Designing a minibinder against the abh1 dioxygenase domain

The target is the Fe2OG dioxygenase domain of the Schizosaccharomyces pombe tRNA demethylase abh1.

Target sequence: KAEAAIVNFYSPGDTLSAHIDESEEDLTLPLISLSMGLDCIYLIGTESRSEKPSALRLHSGDVVIMTGTSRKAFHAVPKIIPNSTPNYLLTGNKAWDGWISRKRVNFNVRQVR

Starting binder: MEKSFLDQMIILFIKLMKKYPGKSIKEILELAQMKYLQQIFEQHEKELDDKDTQIEIDPDGNVYLNVNGKKKKIKFKN

Predicted complex (target, then binder):
Amino acid sequence: KAEAAIVNFYSPGDTLSAHIDESEEDLTLPLISLSMGLDCIYLIGTESRSEKPSALRLHSGDVVIMTGTSRKAFHAVPKIIPNSTPNYLLTGNKAWDGWISRKRVNFNVRQVR
Amino acid sequence: MEKSFLDQMIILFIKLMKKYPGKSIKEILELAQMKYLQQIFEQHEKELDDKDTQIEIDPDGNVYLNVNGKKKKIKFKN
């Protein structure tokens, strides 16, 4: 199957506002989200905005797979957690270490047909 | 032929698992992601430090930097 990836970068202070993206090509197709770097707080709700969302802390190396009804639920990232970078991402290269310690990296993989 | 992002991650994962047999599966996956991203970082550090940058990878594995809405294809050795 053909798939594409988008890699997004977030820093402490950045947020991703809640939304339901009804304009996406096909919400029945799964979305695979790979996390690297800083932790974040991730909110996942239902299709109803009146229900309280579930909150979880995503860590570097976590994988989230969204299918079915979870693709139609609202999602938000209200907070990127500073100083949460795991040591095994730090190589001793000052440029890389300085950069990766300030970022949450998110690889979003989805089918495009 | 050309390899998708997931195909490239699987290849890197297998190579890294053999090189580092004592590391956890989670650590090997992150090392694969890190190795992939480091290739781009080494050549495009300034662009990746810009807050409006995304990387886009098409189904054939072509890599694009989208910096403030301006997208360019970049050369990628692996």

All structures and outcomes here come from computer predictions, not laboratory measurements.

1. What happens when the binder changes Lys23 to Phe in a loop and Ile55 to Val in its first strand? Predicted binding is stronger, and this candidate becomes the parent sequence. The smaller Val55 keeps the backbone hydrogen bond to target Val7 and still touches Val7 and Phe9. Position 23 has no lasting target contact before or after, so the contacts do not explain the gain.

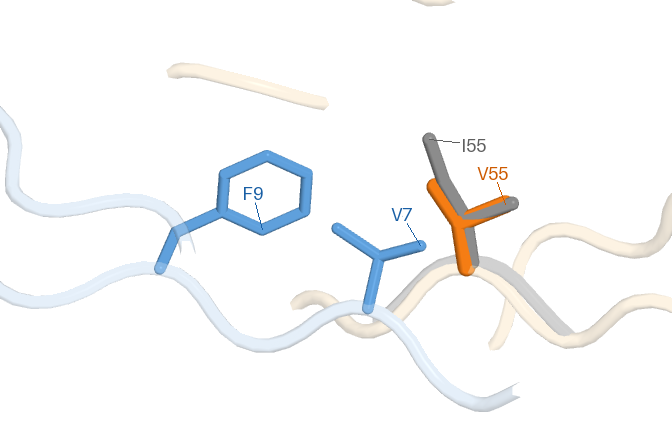
Ile55 to Val beside target Val7 and Phe9, with the old side chain gray, the new one orange and target residues blue. Each close-up shows one of several predicted models, with close polar atoms joined by dashes; the text follows the consensus of the predictions, so the two can differ.

2. What about Glu30 to Asp and Met34 to Arg, both in the binder's second helix? Computed binding goes up, and both changes are kept. Asp30 preserves hydrogen bonds to target Ser60, Gly61 and Tyr88. Like methionine, Arg34 lies against target Leu89, Thr91 and Trp96, but it adds hydrogen bonds to the backbone of Tyr88 and Leu89. A long chain with a polar tip plausibly suits this site, though either change could be responsible.

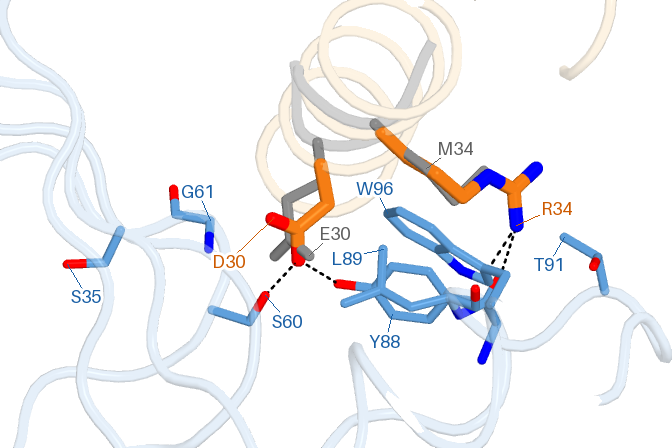
Glu30 to Asp and Met34 to Arg, with target Ser60, Gly61, Tyr88, Leu89 and Trp96.

3. How does the binder respond to Ser4 to Arg in its opening loop and Glu56 to Trp in its first strand? Predicted binding is essentially unchanged, so the parent sequence stays. Arg4 trades serine's hydrogen bond to target Glu3 for one to the backbone of target Lys1. Trp56 rests on target Ile6, which glutamate only grazed, but the added contact brings no net benefit.

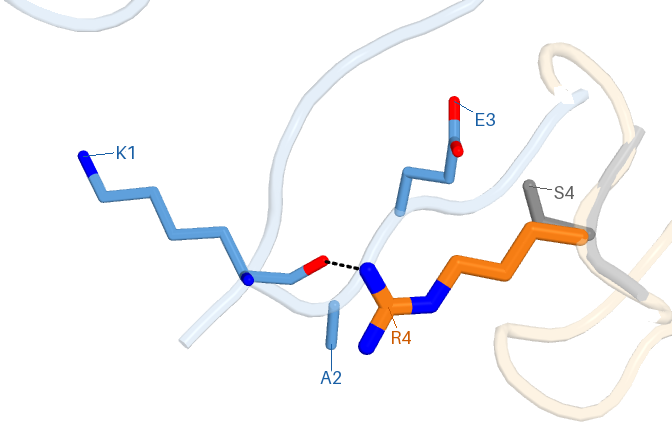
Ser4 to Arg, with target Lys1, Ala2 and Glu3.

4. What follows from Leu6 to Phe in the binder's first helix, together with Asp30 to Ala? Computed binding holds about level, and the candidate is set aside. Phe6 stays against target Glu3 but loses leucine's contact with Val109. Ala30 gives up aspartate's hydrogen bonds yet still touches target Ser60 and Tyr88. Binder Phe23 and Leu31 now meet that tyrosine too, perhaps compensating.

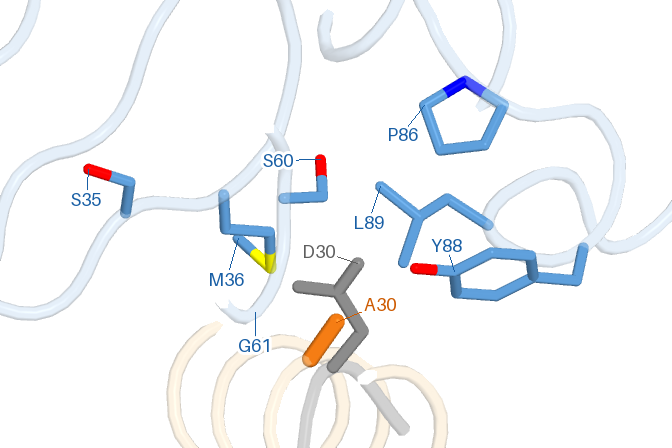
Asp30 to Ala, with target Ser60, Gly61, Tyr88 and Leu89.

5. And if Asp30 to Ala is paired with Leu37 to Gln in the same helix? This candidate is predicted to bind slightly better and becomes the parent sequence. Position 30 again loses its hydrogen bonds as binder Phe23 and Leu31 gather around target Tyr88. Gln37 keeps leucine's contacts with target Phe9, Met36 and Trp99, and exchanges Val105 for Trp96. Its amide may sit well beside these aromatic rings, but this change is never tested alone.

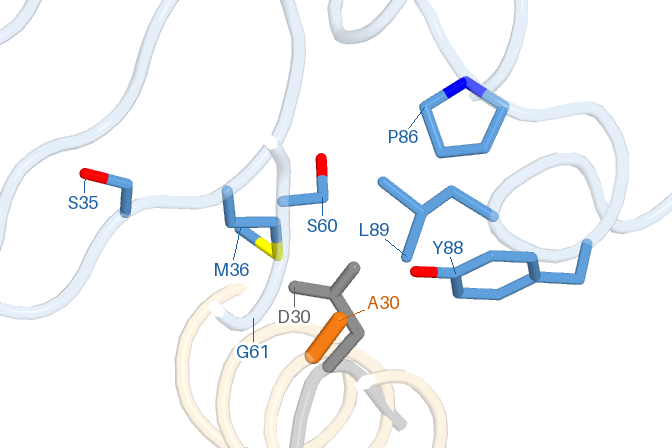
Asp30 to Ala among target Ser35, Met36, Ser60 and Tyr88.

6. What do Ser4 to Tyr and, in the second helix, Glu27 to Trp do? Predicted binding is much weaker, and neither is kept. Tyr4 loses serine's hydrogen bond to target Glu3. The binder shifts, and position 27 leaves target Tyr88 for Glu3, Ala4, Ala5 and Val109, while binder Phe5 loses target Ala5, Leu34 and Phe107. The bulky new rings may favor a different placement at the expense of the original fit.

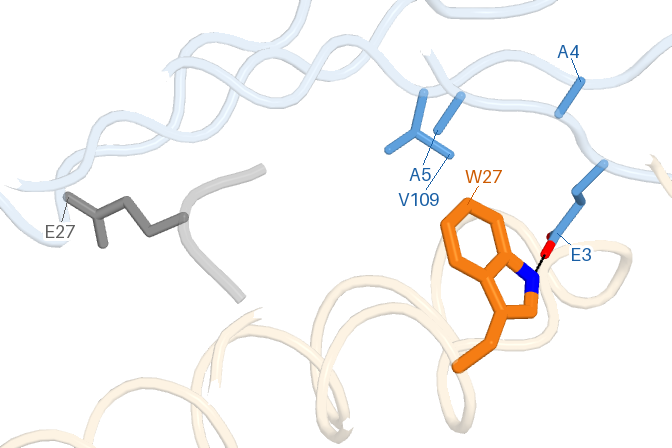
Glu27 to Trp with target Glu3, Ala4, Ala5 and Val109, the parent overlaid on the candidate.

7. How do Ser4 to Thr and Gln33 to Leu, the latter in the second helix, fare? Computed binding stays about the same, and the parent sequence stands. Thr4 touches target Glu3 without serine's hydrogen bond. Leu33 retains contact with target Leu34, Met36 and Phe107 but cannot make glutamine's bond to the Ser35 backbone. A similarly sized nonpolar side chain seems acceptable on this greasy patch.

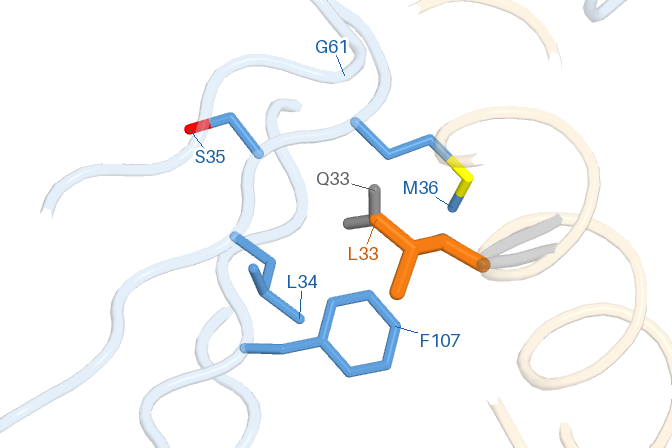
Gln33 to Leu, with target Leu34, Ser35, Met36 and Phe107.

8. What comes of Arg34 to Ile with Thr53 to Met in the first strand? The pair is predicted to weaken binding greatly and is dropped. No reliable arrangement of the complex emerges, so the new contacts are unknown. Short, branched isoleucine cannot supply arginine's hydrogen bonds to the backbone of target Tyr88 and Leu89. That is a possible cause, since Thr53 only brushed target Phe9, but Met53 may also contribute.

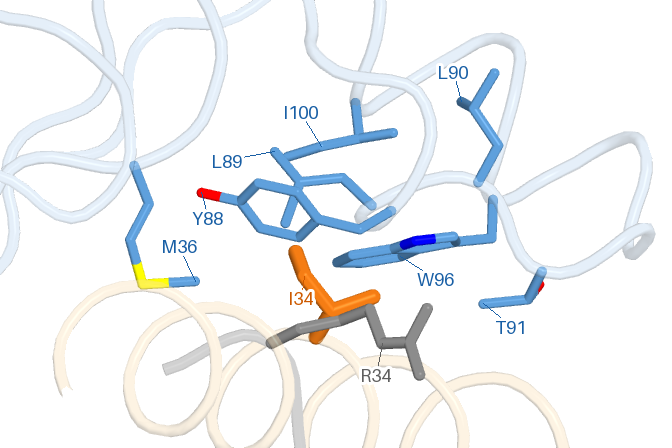
Arg34 to Ile, with target Tyr88, Leu89, Thr91 and Trp96.

9. What if Ser4 to Thr accompanies Ala30 to Asp? Computed binding goes down sharply, and the parent sequence is retained. Ser4 had bonded to target Glu3 and Ala30 had touched target Ser60 and Tyr88, but this candidate cannot be placed with confidence. Thr4 was tolerated in candidate 7 and Asp30 in candidate 2, so their effects may depend on the surrounding sequence. The contacts offer no explanation.

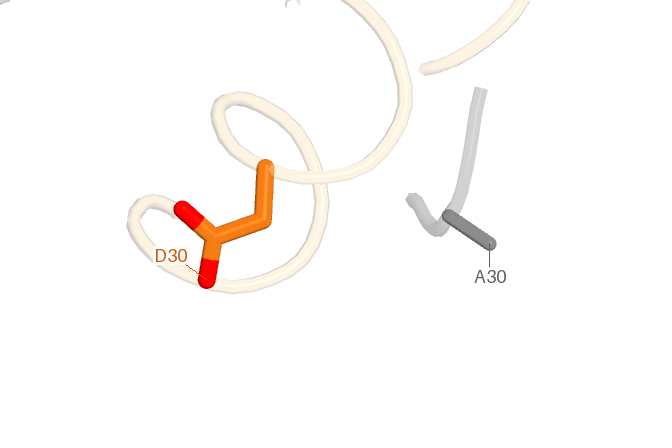
Ala30 to Asp, with the parent overlaid on the candidate.

10. What is the effect of Gln33 to Phe and Tyr36 to Leu in the binder's second helix? Predicted binding is greatly reduced, so both are discarded. Phe33 touches only target Leu34, losing Met36, Phe107 and the bond to Ser35. Leu36 loses tyrosine's contact with target Phe107, and binder Phe5 parts from target Ala5 and Leu34. This hydrophobic patch appears to need a matching shape as well as nonpolar chemistry.

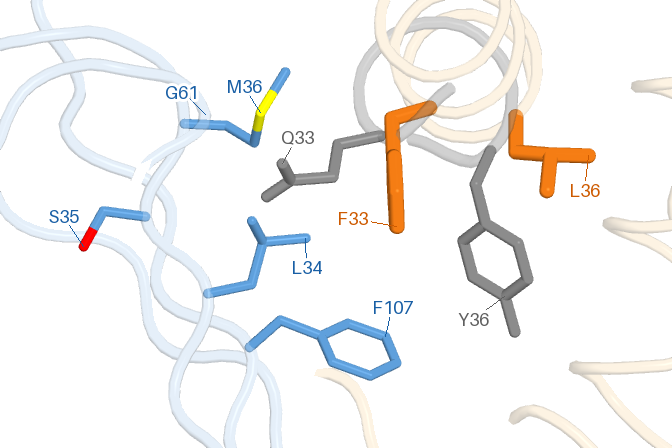
Gln33 to Phe and Tyr36 to Leu, with target Leu34, Ser35, Met36 and Phe107.

11. How about Gln33 to Ile with Phe41 to Ile, farther along that helix? The candidate is predicted to bind far worse and is not adopted. It has no dependable docked structure. Isoleucine lacks the amide with which Gln33 bonded to target Ser35, and the ring that Phe41 laid against target Ala95, Trp96 and Trp99. Either loss could matter, as could isoleucine's branched shape in a helix.

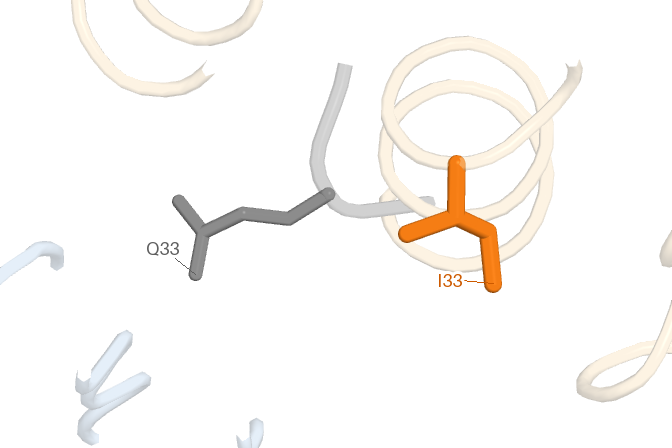
Gln33 to Ile, with the parent overlaid on the candidate.

12. Where do Ser4 to His and, in the first strand, Asp58 to Asn lead? Computed binding falls steeply, and the parent sequence stays. His4 touches target Ala2 and Glu3 without serine's hydrogen bond, while position 58 remains at the fringe of the interface. Binder Leu6 loses its backbone bond to target Glu3, and binder Phe5 loses target Ala5 and Leu34. The start of the first helix may be disturbed, though size alone is an unlikely reason, as Arg4 was tolerated in candidate 3.

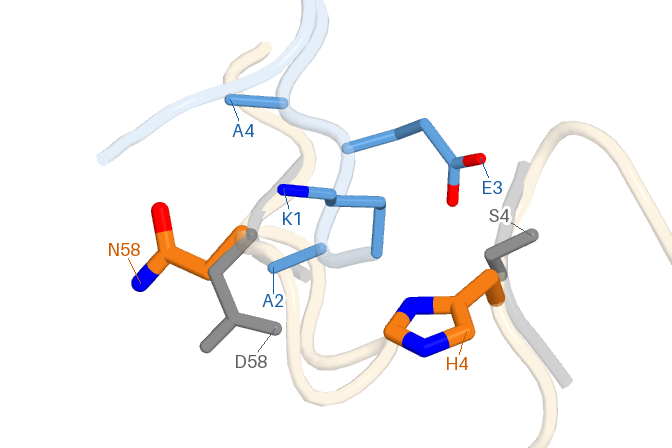
Ser4 to His and Asp58 to Asn, with target Lys1, Ala2, Glu3 and Ala4.

13. What results from Phe5 to Glu in the first helix, along with Tyr36 to Ile? Predicted binding is far weaker, and neither change survives. Phe5 had nestled among target Ala5, Leu34, Phe107 and Val109, whereas Glu5 puts a negative charge near target Glu3. Binder Ser4 and Leu6 also lose their bonds to that glutamate. Ile36 still reaches target Phe107, so lost burial and repulsion at position 5 seem the likelier, though unproven, cause.

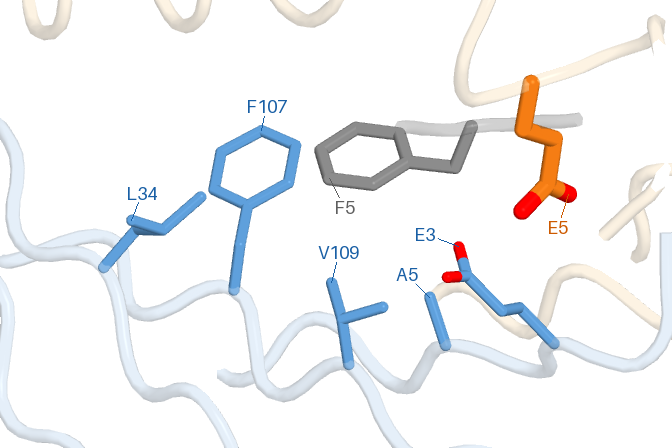
Phe5 to Glu, with target Glu3, Ala5, Leu34, Phe107 and Val109.

14. How does the binder take Leu31 to Met in its second helix and Thr53 to Ser? Predicted binding hardly moves, and the parent sequence is kept. Met31 touches target Tyr88 as leucine did, and Ser53, like threonine, only skims target Phe9. Binder Lys51 gains a salt bridge to target Asp14 while binder Arg34 loses its bond to target Leu89, possibly an even trade.

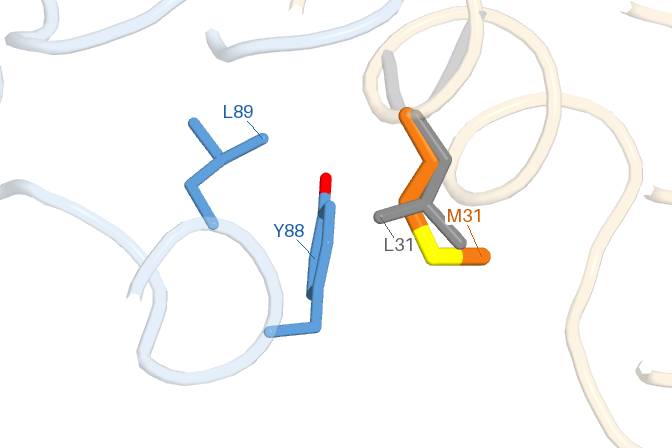
Leu31 to Met, with target Tyr88 and Leu89.

15. What happens with Leu29 to Met and Asp49 to Gln, both in the second helix? Computed binding is about unchanged, so neither is carried forward. Met29 settles against target Leu34, Gly61 and Val63, which leucine scarcely reached. Gln49 replaces a salt bridge to target Arg102 with a hydrogen bond. Closer packing may offset the lost charge pairing, or both effects may be small.

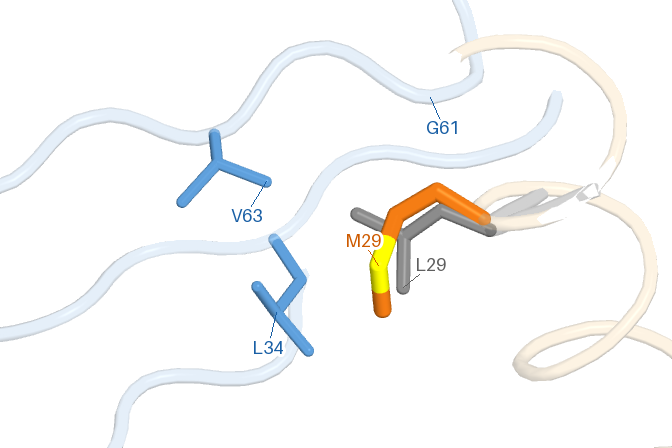
Leu29 to Met, with target Leu34, Gly61 and Val63.

The best design is candidate 5, which has a confidently modelled interface and is predicted to bind far better than the start. Its net changes are Lys23 to Phe, Glu30 to Ala, Met34 to Arg, Leu37 to Gln and Ile55 to Val.

Final binder: MEKSFLDQMIILFIKLMKKYPGFSIKEILALAQRKYQQQIFEQHEKELDDKDTQVEIDPDGNVYLNVNGKKKKIKFKN

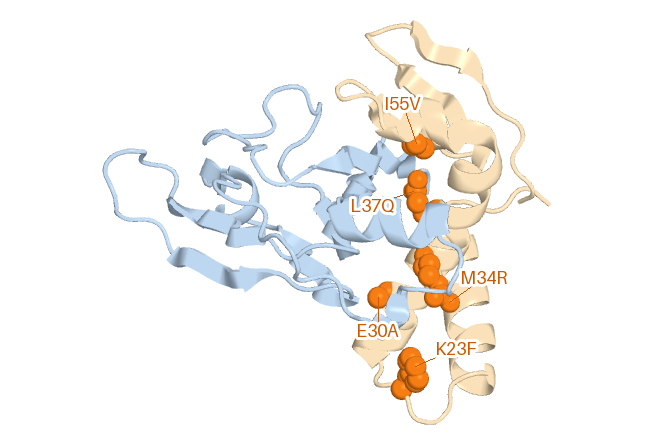
The final complex, with the target pale blue, the binder pale orange and side chains that differ from the start as orange spheres.

The predictions favor a binder that covers the target's hydrophobic patches with well-fitted side chains. Aromatic Phe5 and Tyr36 meet target Phe107, joined by glutamine or leucine at position 33, while Gln37, Phe41 and Leu48 gather around target Trp99. They also favor a long hydrogen-bond donor, Arg34, beside the backbone of target Tyr88 and Leu89, with small Ala30 and nonpolar residues at 23 and 31 around that tyrosine. In the favored model, binder Val55 and Ile57 pair their backbones with target Val7 and Ala5, binder Ser4 and Leu6 bond to target Glu3, and binder Lys26 and Asp49 form salt bridges with target Asp62 and Arg102.

Because the changes come in pairs, the warnings are tentative. The predictions disfavor candidates with an acid at binder position 5, tyrosine or histidine at 4, tryptophan at 27, phenylalanine at 33, or isoleucine at 33, 34 or 41. They also caution against assuming that residues tolerated in other settings, such as Thr4 and Asp30, will work together.